# Designing a minibinder for a Bacillota biotin/lipoyl-binding protein

The binder covers an exposed β-strand edge of a biotin/lipoyl-binding protein from a Bacillota bacterium, along with neighbouring strands, a proline-containing patch and part of a long loop. All structures and outcomes here are computed, and none comes from an experiment.

Target sequence: MTLYKVTIEDRVYEVKVEEIETKGAVKTEAVTKETPKTSATQTETVDGTPVPAPLAGTVLSVKVKVGDKVSAGDVLLSLEALKLENEIVSPVAGTVAQIVSTGESVAANQVIAIIN

Starting binder, 94 residues: SRKMAFFRLLIRELKKRIDLTYTEMFYYFTLYINEDIVMYLLPRKGDRLRVILISKKSGKGFAVEFPPPEEHMEKVAAAIASIIIKRLRELENQ

In silico complex, binder last:
């Protein structure tokens, strides 16, 4: 792990760099073929803002439940991808209409939550 | 959003020095550097931002995390881009 201290106009930004190492050949399931960019098509039963997974991975924990009110930036769930824990945050304020379950495997661009 | 706006500045700075294409999603970006290296620009909790670089060939990469930029966005983006490019060169020279 390497920590940079970057000074811009008398402000110091700490930039943390961590190494990632996966074993075996290709461990990047996050780069598997994605469905077409229209993969968030026709869900007539659910309105709201879809929250797609940025990487393929496994849901480690879910921090909210259906019916919870969230603000933009609130953590919805943690995803294990590339041996990292990646917190997935809500991009908008609203109410959780749907969310995936702990232990579920998800593909890149798969909708994992819907915020109304 | 401010995170996405900053990511767009960061991509602009990166493209000054490296060839890349990218896909913009609602709240994140995926950058394609070449057939081996992909980069993800992701929001984190507490308004922090994360950039992940990964080599498919070696399975090695870096996670770069930094605080929310407040002012001087272009200068911050250039500094972050320099750090990213340094790590990208390391992955390329493995």
């Amino acid at each position: 792990m390497t920590l940079y201290k970057v000074t811009i106009e008398d402000r110091v930004y700490e930039v943390k760099v961590e190494e990632i190492e996966t074993k075996g050949a290709v461990k990047t399931e996050a780069v598997t073929k994605e469905t077409p960019k229209t993969s968030a098509t026709q869900t007539e039963t659910v309105d709201g803002t879809p929250v797609p997974a940025p990487l393929a991975g496994t849901v480690l924990s879910v921090k909210v439940k259906v019916g919870d009110k969230v603000s933009a930036g609130d953590v919805l769930l943690s995803l294990e991808a590339l041996k990292l824990e990646n917190e997935i945050v809500s991009p908008v304020a609203g109410t959780v209409a749907q969310i995936v379950s702990t232990g579920e495997s998800v593909a890149a661009n798969q909708v994992i939550a819907i915020i109304n | 959003s401010r995170k996405m706006a900053f990511f767009r500045l960061l991509i602009r700075e990166l493209k000054k020095r490296i060839d890349l294409t990218y896909t913009e999603m609602f709240y994140y970006f995926t950058l394609y550097i070449n057939e081996d290296i992909v980069m993800y620009l992701l929001p984190r909790k507490g308004d922090r931002l994360r950039v992940i670089l990964i080599s498919k060939k070696s399975g090695k990469g870096f996670a770069v995390e930094f605080p929310p930029p407040e002012e001087h966005m272009e200068k911050v983006a250039a500094a972050i881009a320099s750090i990213i490019i340094k790590r990208l060169r390391e992955l390329e020279n493995q």

Each variant is built on the best design so far and compared with it. Mutations are always in the binder, and the target's residues are labelled as such.

## The paired strands and their flanks

The first variant combines R44→Q and K56→Y. R44 forms a salt bridge with target E87, and K56 rests against target T28. Predicted affinity increases, and both mutations are carried forward. Q44 hydrogen-bonds to the backbone of target E87, while Y56 lies against target K27. The ring may give the target's loop a broader surface to settle on, though either mutation could be responsible.

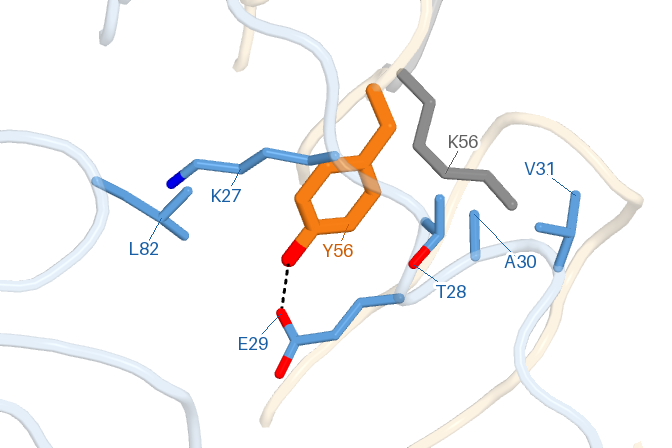
K56→Y near target K27, T28 and L82, with the old side chain gray, the new one orange and target residues blue. These views use one predicted model apiece and draw its polar contacts as dashes; the text goes by what most predictions agree on, which may be fewer bonds.

Next come A63→G and F66→Q. A63 pairs its backbone with target E18 and touches target I20, while F66 contacts target V15. The modelled interaction gets weaker. G63 keeps the pairing but loses target I20, and Q66 offers target V15 a polar neighbour. Both remove nonpolar surface, and glycine also tends to loosen a strand.

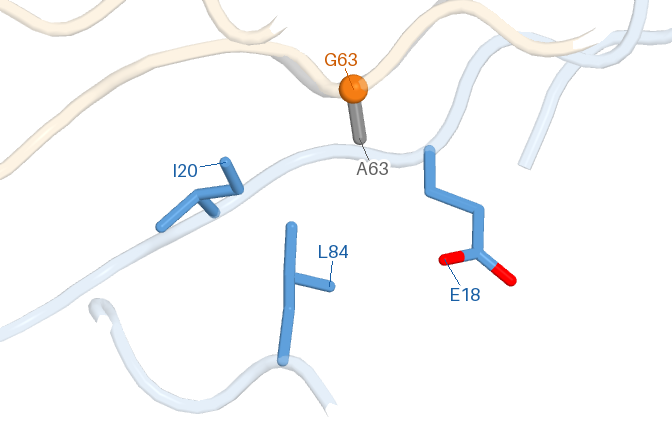
A63→G with target E18, I20 and L84.

M25→F changes a loop residue that only grazes target N109. The score is essentially level, so methionine stays. The ring makes fuller contact with target N109, but covering this polar side chain apparently adds little.

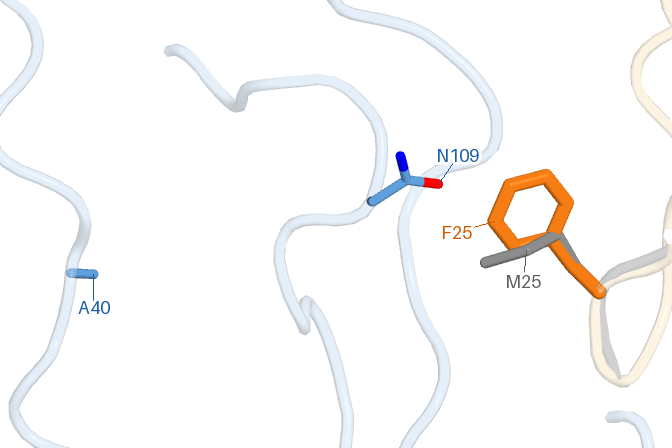
M25→F with target A40 and N109.

H72→Y replaces a histidine lying against target I8 and E9. The predicted effect is neutral, and the mutation is not kept. Tyrosine retains both contacts, reaches target R11 and hydrogen-bonds to target D10. Polar contacts here may do little more than replace those with water.

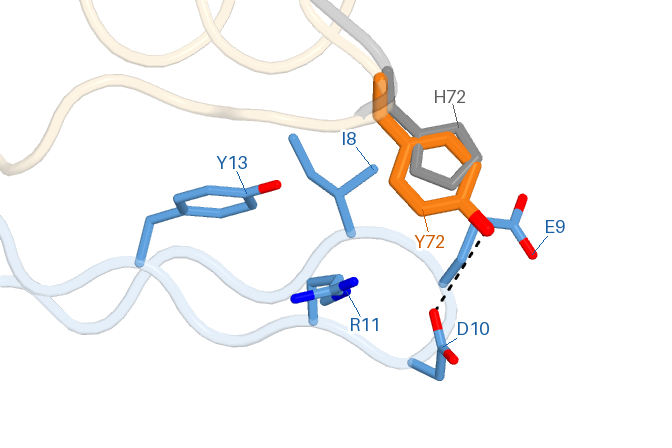
H72→Y with target I8, E9, D10 and R11.

Another variant pairs H72→R, at that same site, with E65→F, where the glutamate's backbone bonds to target K16. It is inferior by the score. F65 keeps the backbone bond and lies across target K16 and E18. R72 forms a salt bridge with target E9 but comes close to target R11. That repulsion, or the loss of an acid near target K16, could outweigh the gains.

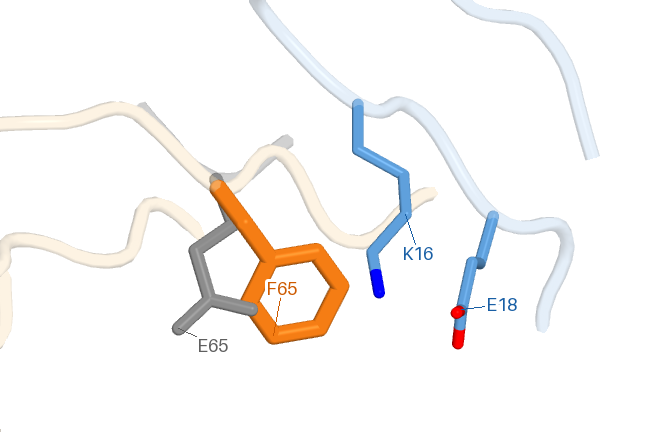
E65→F with target K16 and E18.

A63→V enlarges the alanine that pairs with target E18 and touches target I20. The modelled interaction gets stronger, and this becomes the best design so far. Valine keeps both contacts and adds target L84. Its branched side chain suits a β-strand and probably fills the space between the two hydrophobic target residues.

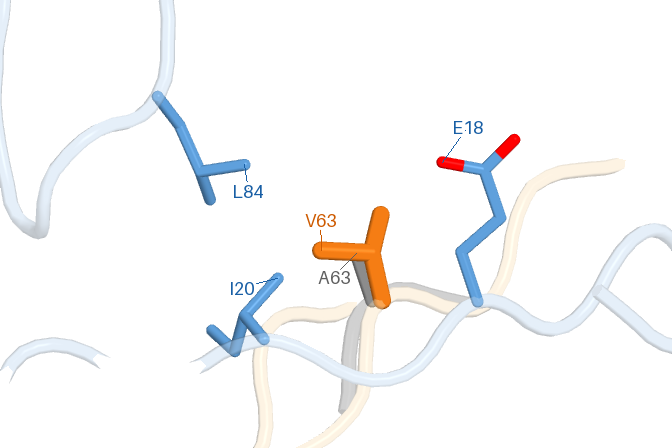
A63→V with target E18, I20 and L84.

R50→Q is tried with F66→Y. R50 hydrogen-bonds to target N86 and the backbone of target E85, and F66 sits against target V15. Predicted affinity decreases sharply. Q50 loses both bonds and hardly reaches target N86, whereas Y66 still contacts target V15. The shorter side chain at 50 is the likelier cause, although the added hydroxyl at 66 may also cost something.

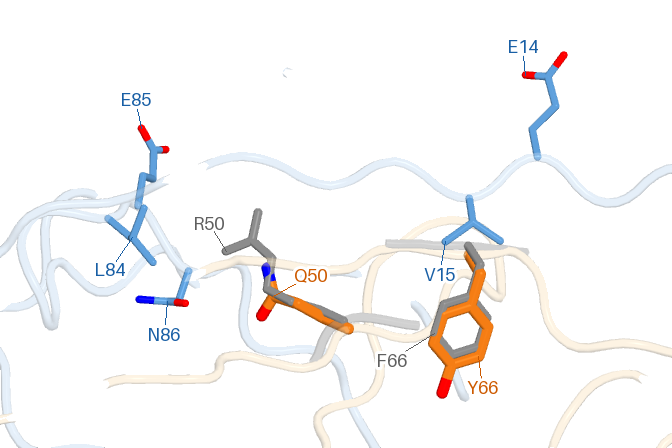
R50→Q and F66→Y with target V15, E85 and N86.

T23→N and K45→L alter a threonine with no consistent target contact and a lysine that touches target V75 and E87. The predicted effect is strongly negative. N23 just brushes target T35. L45 keeps target V75 and a backbone bond to target E87, but no longer rests against that glutamate. Losing a positive charge beside an acid may be part of the cost.

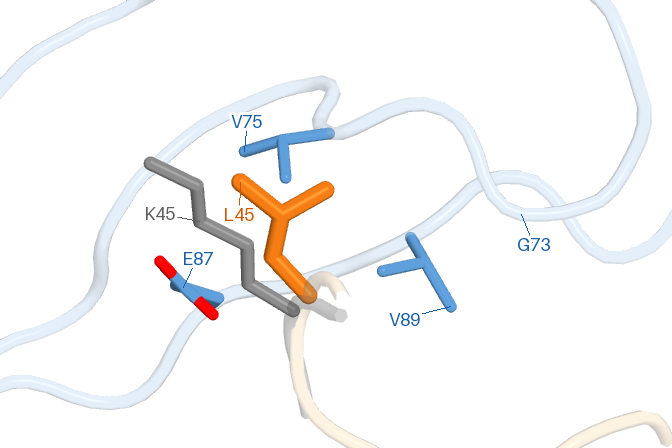
K45→L with target V75, E87 and V89.

In the variant with L53→Q and K60→Q, the original leucine skims target I20 and the lysine lies along target E21. The modelled interaction gets much weaker. Q53 has no lasting target contact, and Q60 only grazes target I20 and E21. Since L53 has so little contact to lose, glutamine there may instead disturb the binder's own packing.

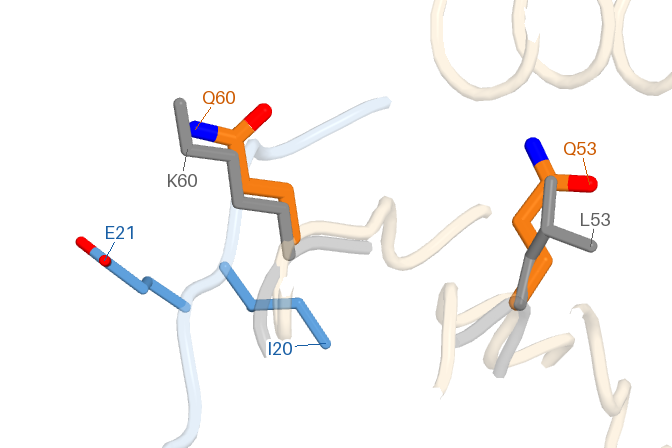
K60→Q and L53→Q with target I20 and E21.

## The proline patch, the long loop and the adjoining sheet

Y28→H and Y56→F change two tyrosines. Y28 covers target A53 and P54 and hydrogen-bonds to target N109 and the A53 backbone; Y56 touches target L82 in the current model. This variant is far inferior by the score. H28 retains only target P54, and F56 makes glancing contact with target V26, K27 and L82. Both sites lose packing, so either could contribute.

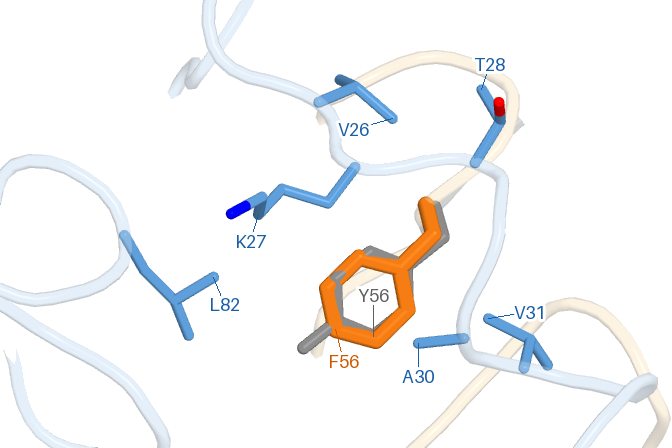
Y56→F with target V26, K27 and L82.

I52→Y comes with G59→Q. I52 contacts target L84, and G59 bonds through its backbone to target T22. Predicted affinity decreases substantially. Y52 reaches target I20, L55, L82, L84 and N86, hydrogen-bonding to the last, while Q59 keeps the backbone bonds and adds target K23. The extra contacts may hide strain, from either crowding at 52 or the loss of glycine's flexibility.

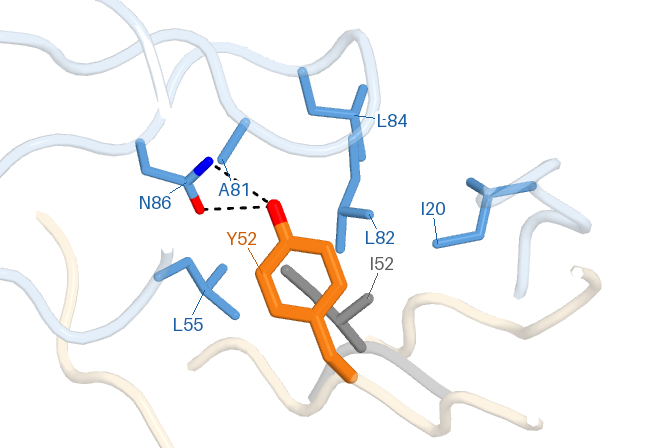
I52→Y with target I20, L55, L82, L84 and N86.

I54→F puts a ring in place of an isoleucine touching target L82. The predicted effect is negative. F54 contacts target T22 as well as L82, but binder Y56 loses its contact with target L82. The larger side chain seems to displace a neighbour.

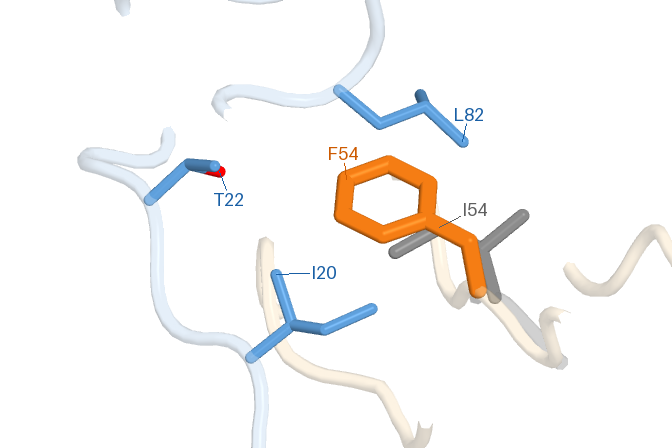
I54→F with target I20, T22 and L82.

V64→N and E70→K affect a valine resting on target V17 and a glutamate at the fringe of target Y13. The modelled interaction gets far weaker, although both new residues keep those contacts. The contacts alone do not explain this, but asparagine is a poor strand former and a polar partner for valine.

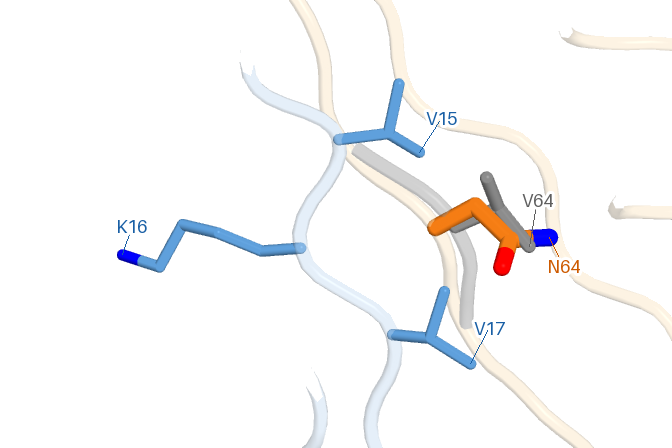
V64→N with target V15, K16 and V17.

Y28→F is combined with V38→D. Y28 has its hydrogen bonds and packing around target A53, P54 and N109, while V38 has no regular target contact. This variant is superior by the score, and both mutations are kept. F28 gives up the hydrogen bonds but spans target P52, A53 and P54, and binder M25 and F26 also settle against target P52. D38 forms a salt bridge with target K27. Better coverage of the prolines, the new charge pair or both could account for the gain.

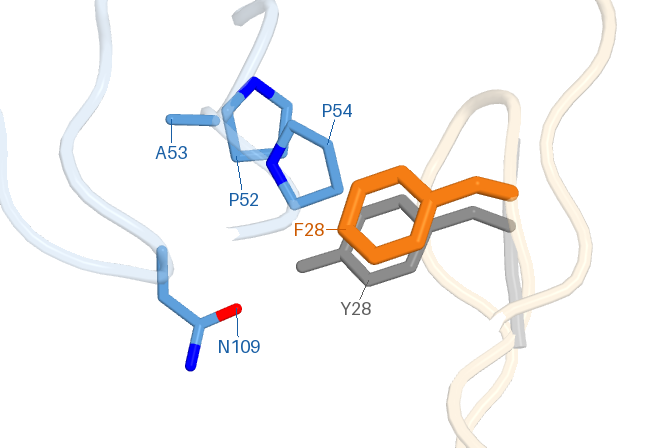
Y28→F with target P52, A53, P54 and N109.

## The helix face and the contacts around the strand edge

D38→N and I83→W change the salt-bridge partner of target K27 and a helix residue touching target Y4 and V15. The predicted effect is large and negative. N38 hydrogen-bonds to target K27 and the T28 backbone, but has no charge to pair. W83 contacts target Y4 and V6 and leaves V15, suggesting that its bulk fits poorly.

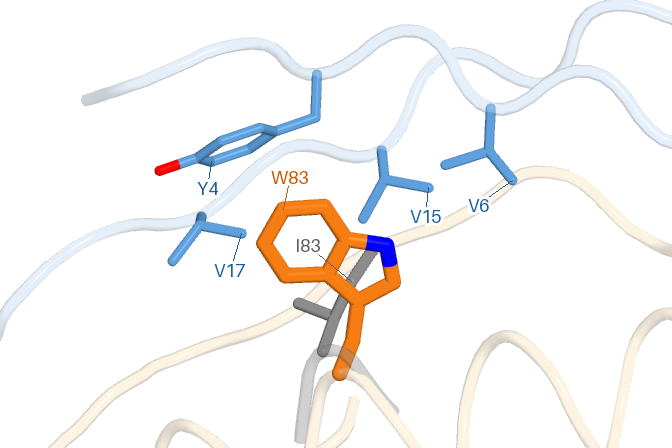
I83→W with target Y4, V6, V15 and V17.

I83→F changes the same isoleucine, this time alongside Q44→M, whose glutamine bonds to the backbone of target E87. Predicted affinity again decreases steeply. The methionine side chain cannot make that bond and hardly meets target E87 or V89. F83, like tryptophan, trades target V15 for V6. This points to a preference for isoleucine, though neither aromatic is tested alone.

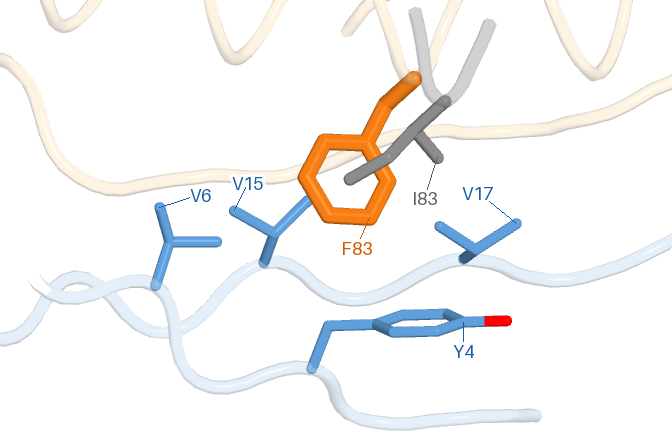
I83→F with target Y4, V6, V15 and V17.

V63→R replaces the valine that pairs with target E18 and sits between target I20 and L84. The result is much inferior by the score. Arginine keeps the pairing and target L84 and gains a salt bridge with target E18, but loses target I20. As with glycine, the predicted loss goes with leaving that isoleucine, and a charge pair apparently cannot compensate.

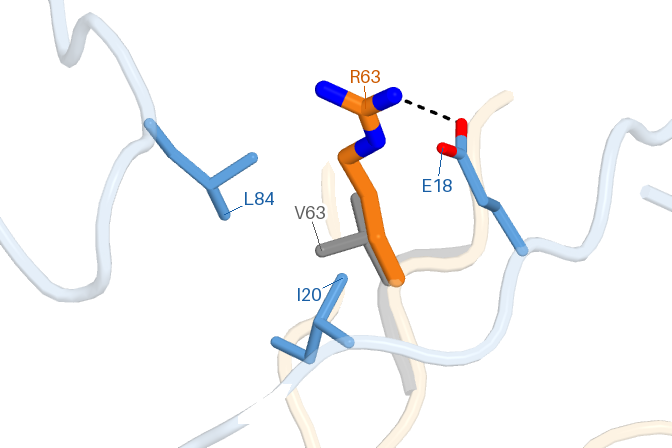
V63→R with target E18, I20 and L84.

Y56→F, now on its own, removes the hydroxyl from a ring lying along target A25, V26 and K27. The modelled interaction gets weaker. F56 keeps target V26 and K27 but loses A25. Tyrosine shows no hydrogen bond to the target here, so its advantage may lie in reach or in tolerating water.

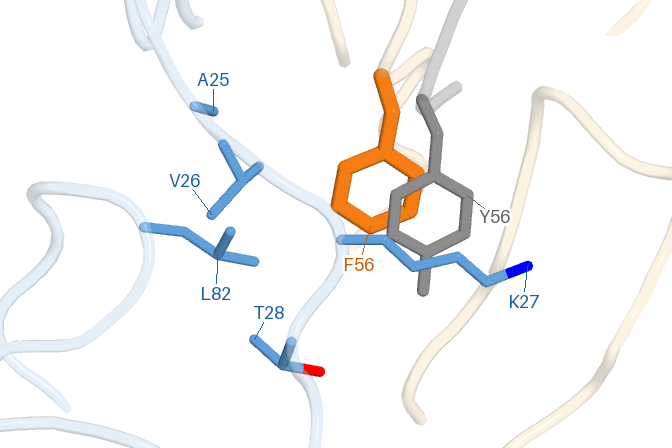
Y56→F with target A25, V26 and K27.

E65→P alters the residue whose backbone pairs with target K16. Predicted affinity decreases greatly. Proline still touches target K16, but the backbone bond is gone. With no amide hydrogen to donate, it most likely interrupts the pairing of the two strands.

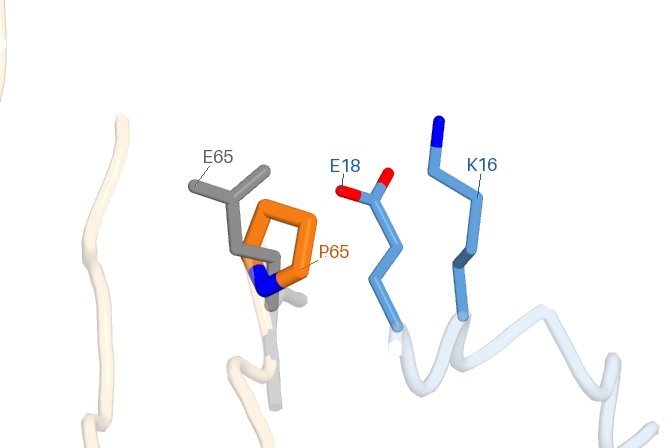
E65→P with target K16 and E18.

## What this target asks of a binder

The best design overall carries Y28→F, V38→D, R44→Q, K56→Y and A63→V. It is far superior to the start by the score, and its interface is predicted with confidence.

Final binder: SRKMAFFRLLIRELKKRIDLTYTEMFYFFTLYINEDIDMYLLPQKGDRLRVILISYKSGKGFVVEFPPPEEHMEKVAAAIASIIIKRLRELENQ

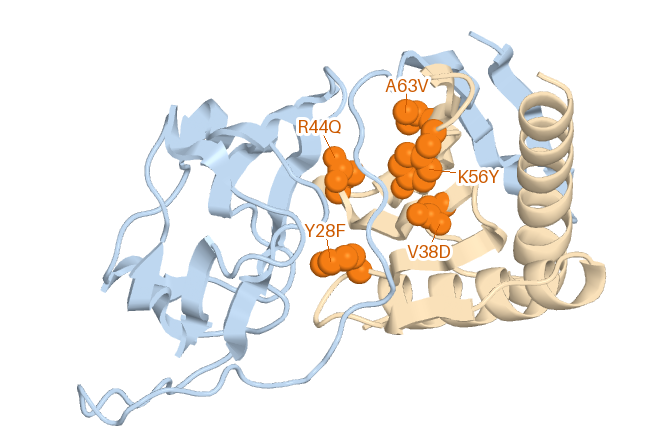
The final complex, with the target pale blue, the binder pale orange and side chains that differ from the start as orange spheres.

The predictions favor unbroken backbone pairing, with binder 59, 61, 63 and 65 matched to target T22, I20, E18 and K16. Single mutations give the clearest side-chain preferences: valine at binder 63 against target I20 and L84, isoleucine over phenylalanine at 54, and tyrosine over phenylalanine at 56.

Paired mutations give less certain guidance. They favor nonpolar binder residues V64, F66 and I83 over target V17, V15 and Y4, and F28 on the target's P52–P54 patch, which binder F26 and Y27 also help cover. Among the binder's polar residues, they support D38 opposite target K27, Q44 and K45 at target E87, and R50 reaching target E85 and N86.

The modelled results argue against proline, glycine or arginine at the paired positions where each is tried, and probably against bulky rings at binder 52 and 83. Larger rings at binder 25 and 72 add contacts without predicted benefit, so how well a side chain fits appears to matter more than how much it touches.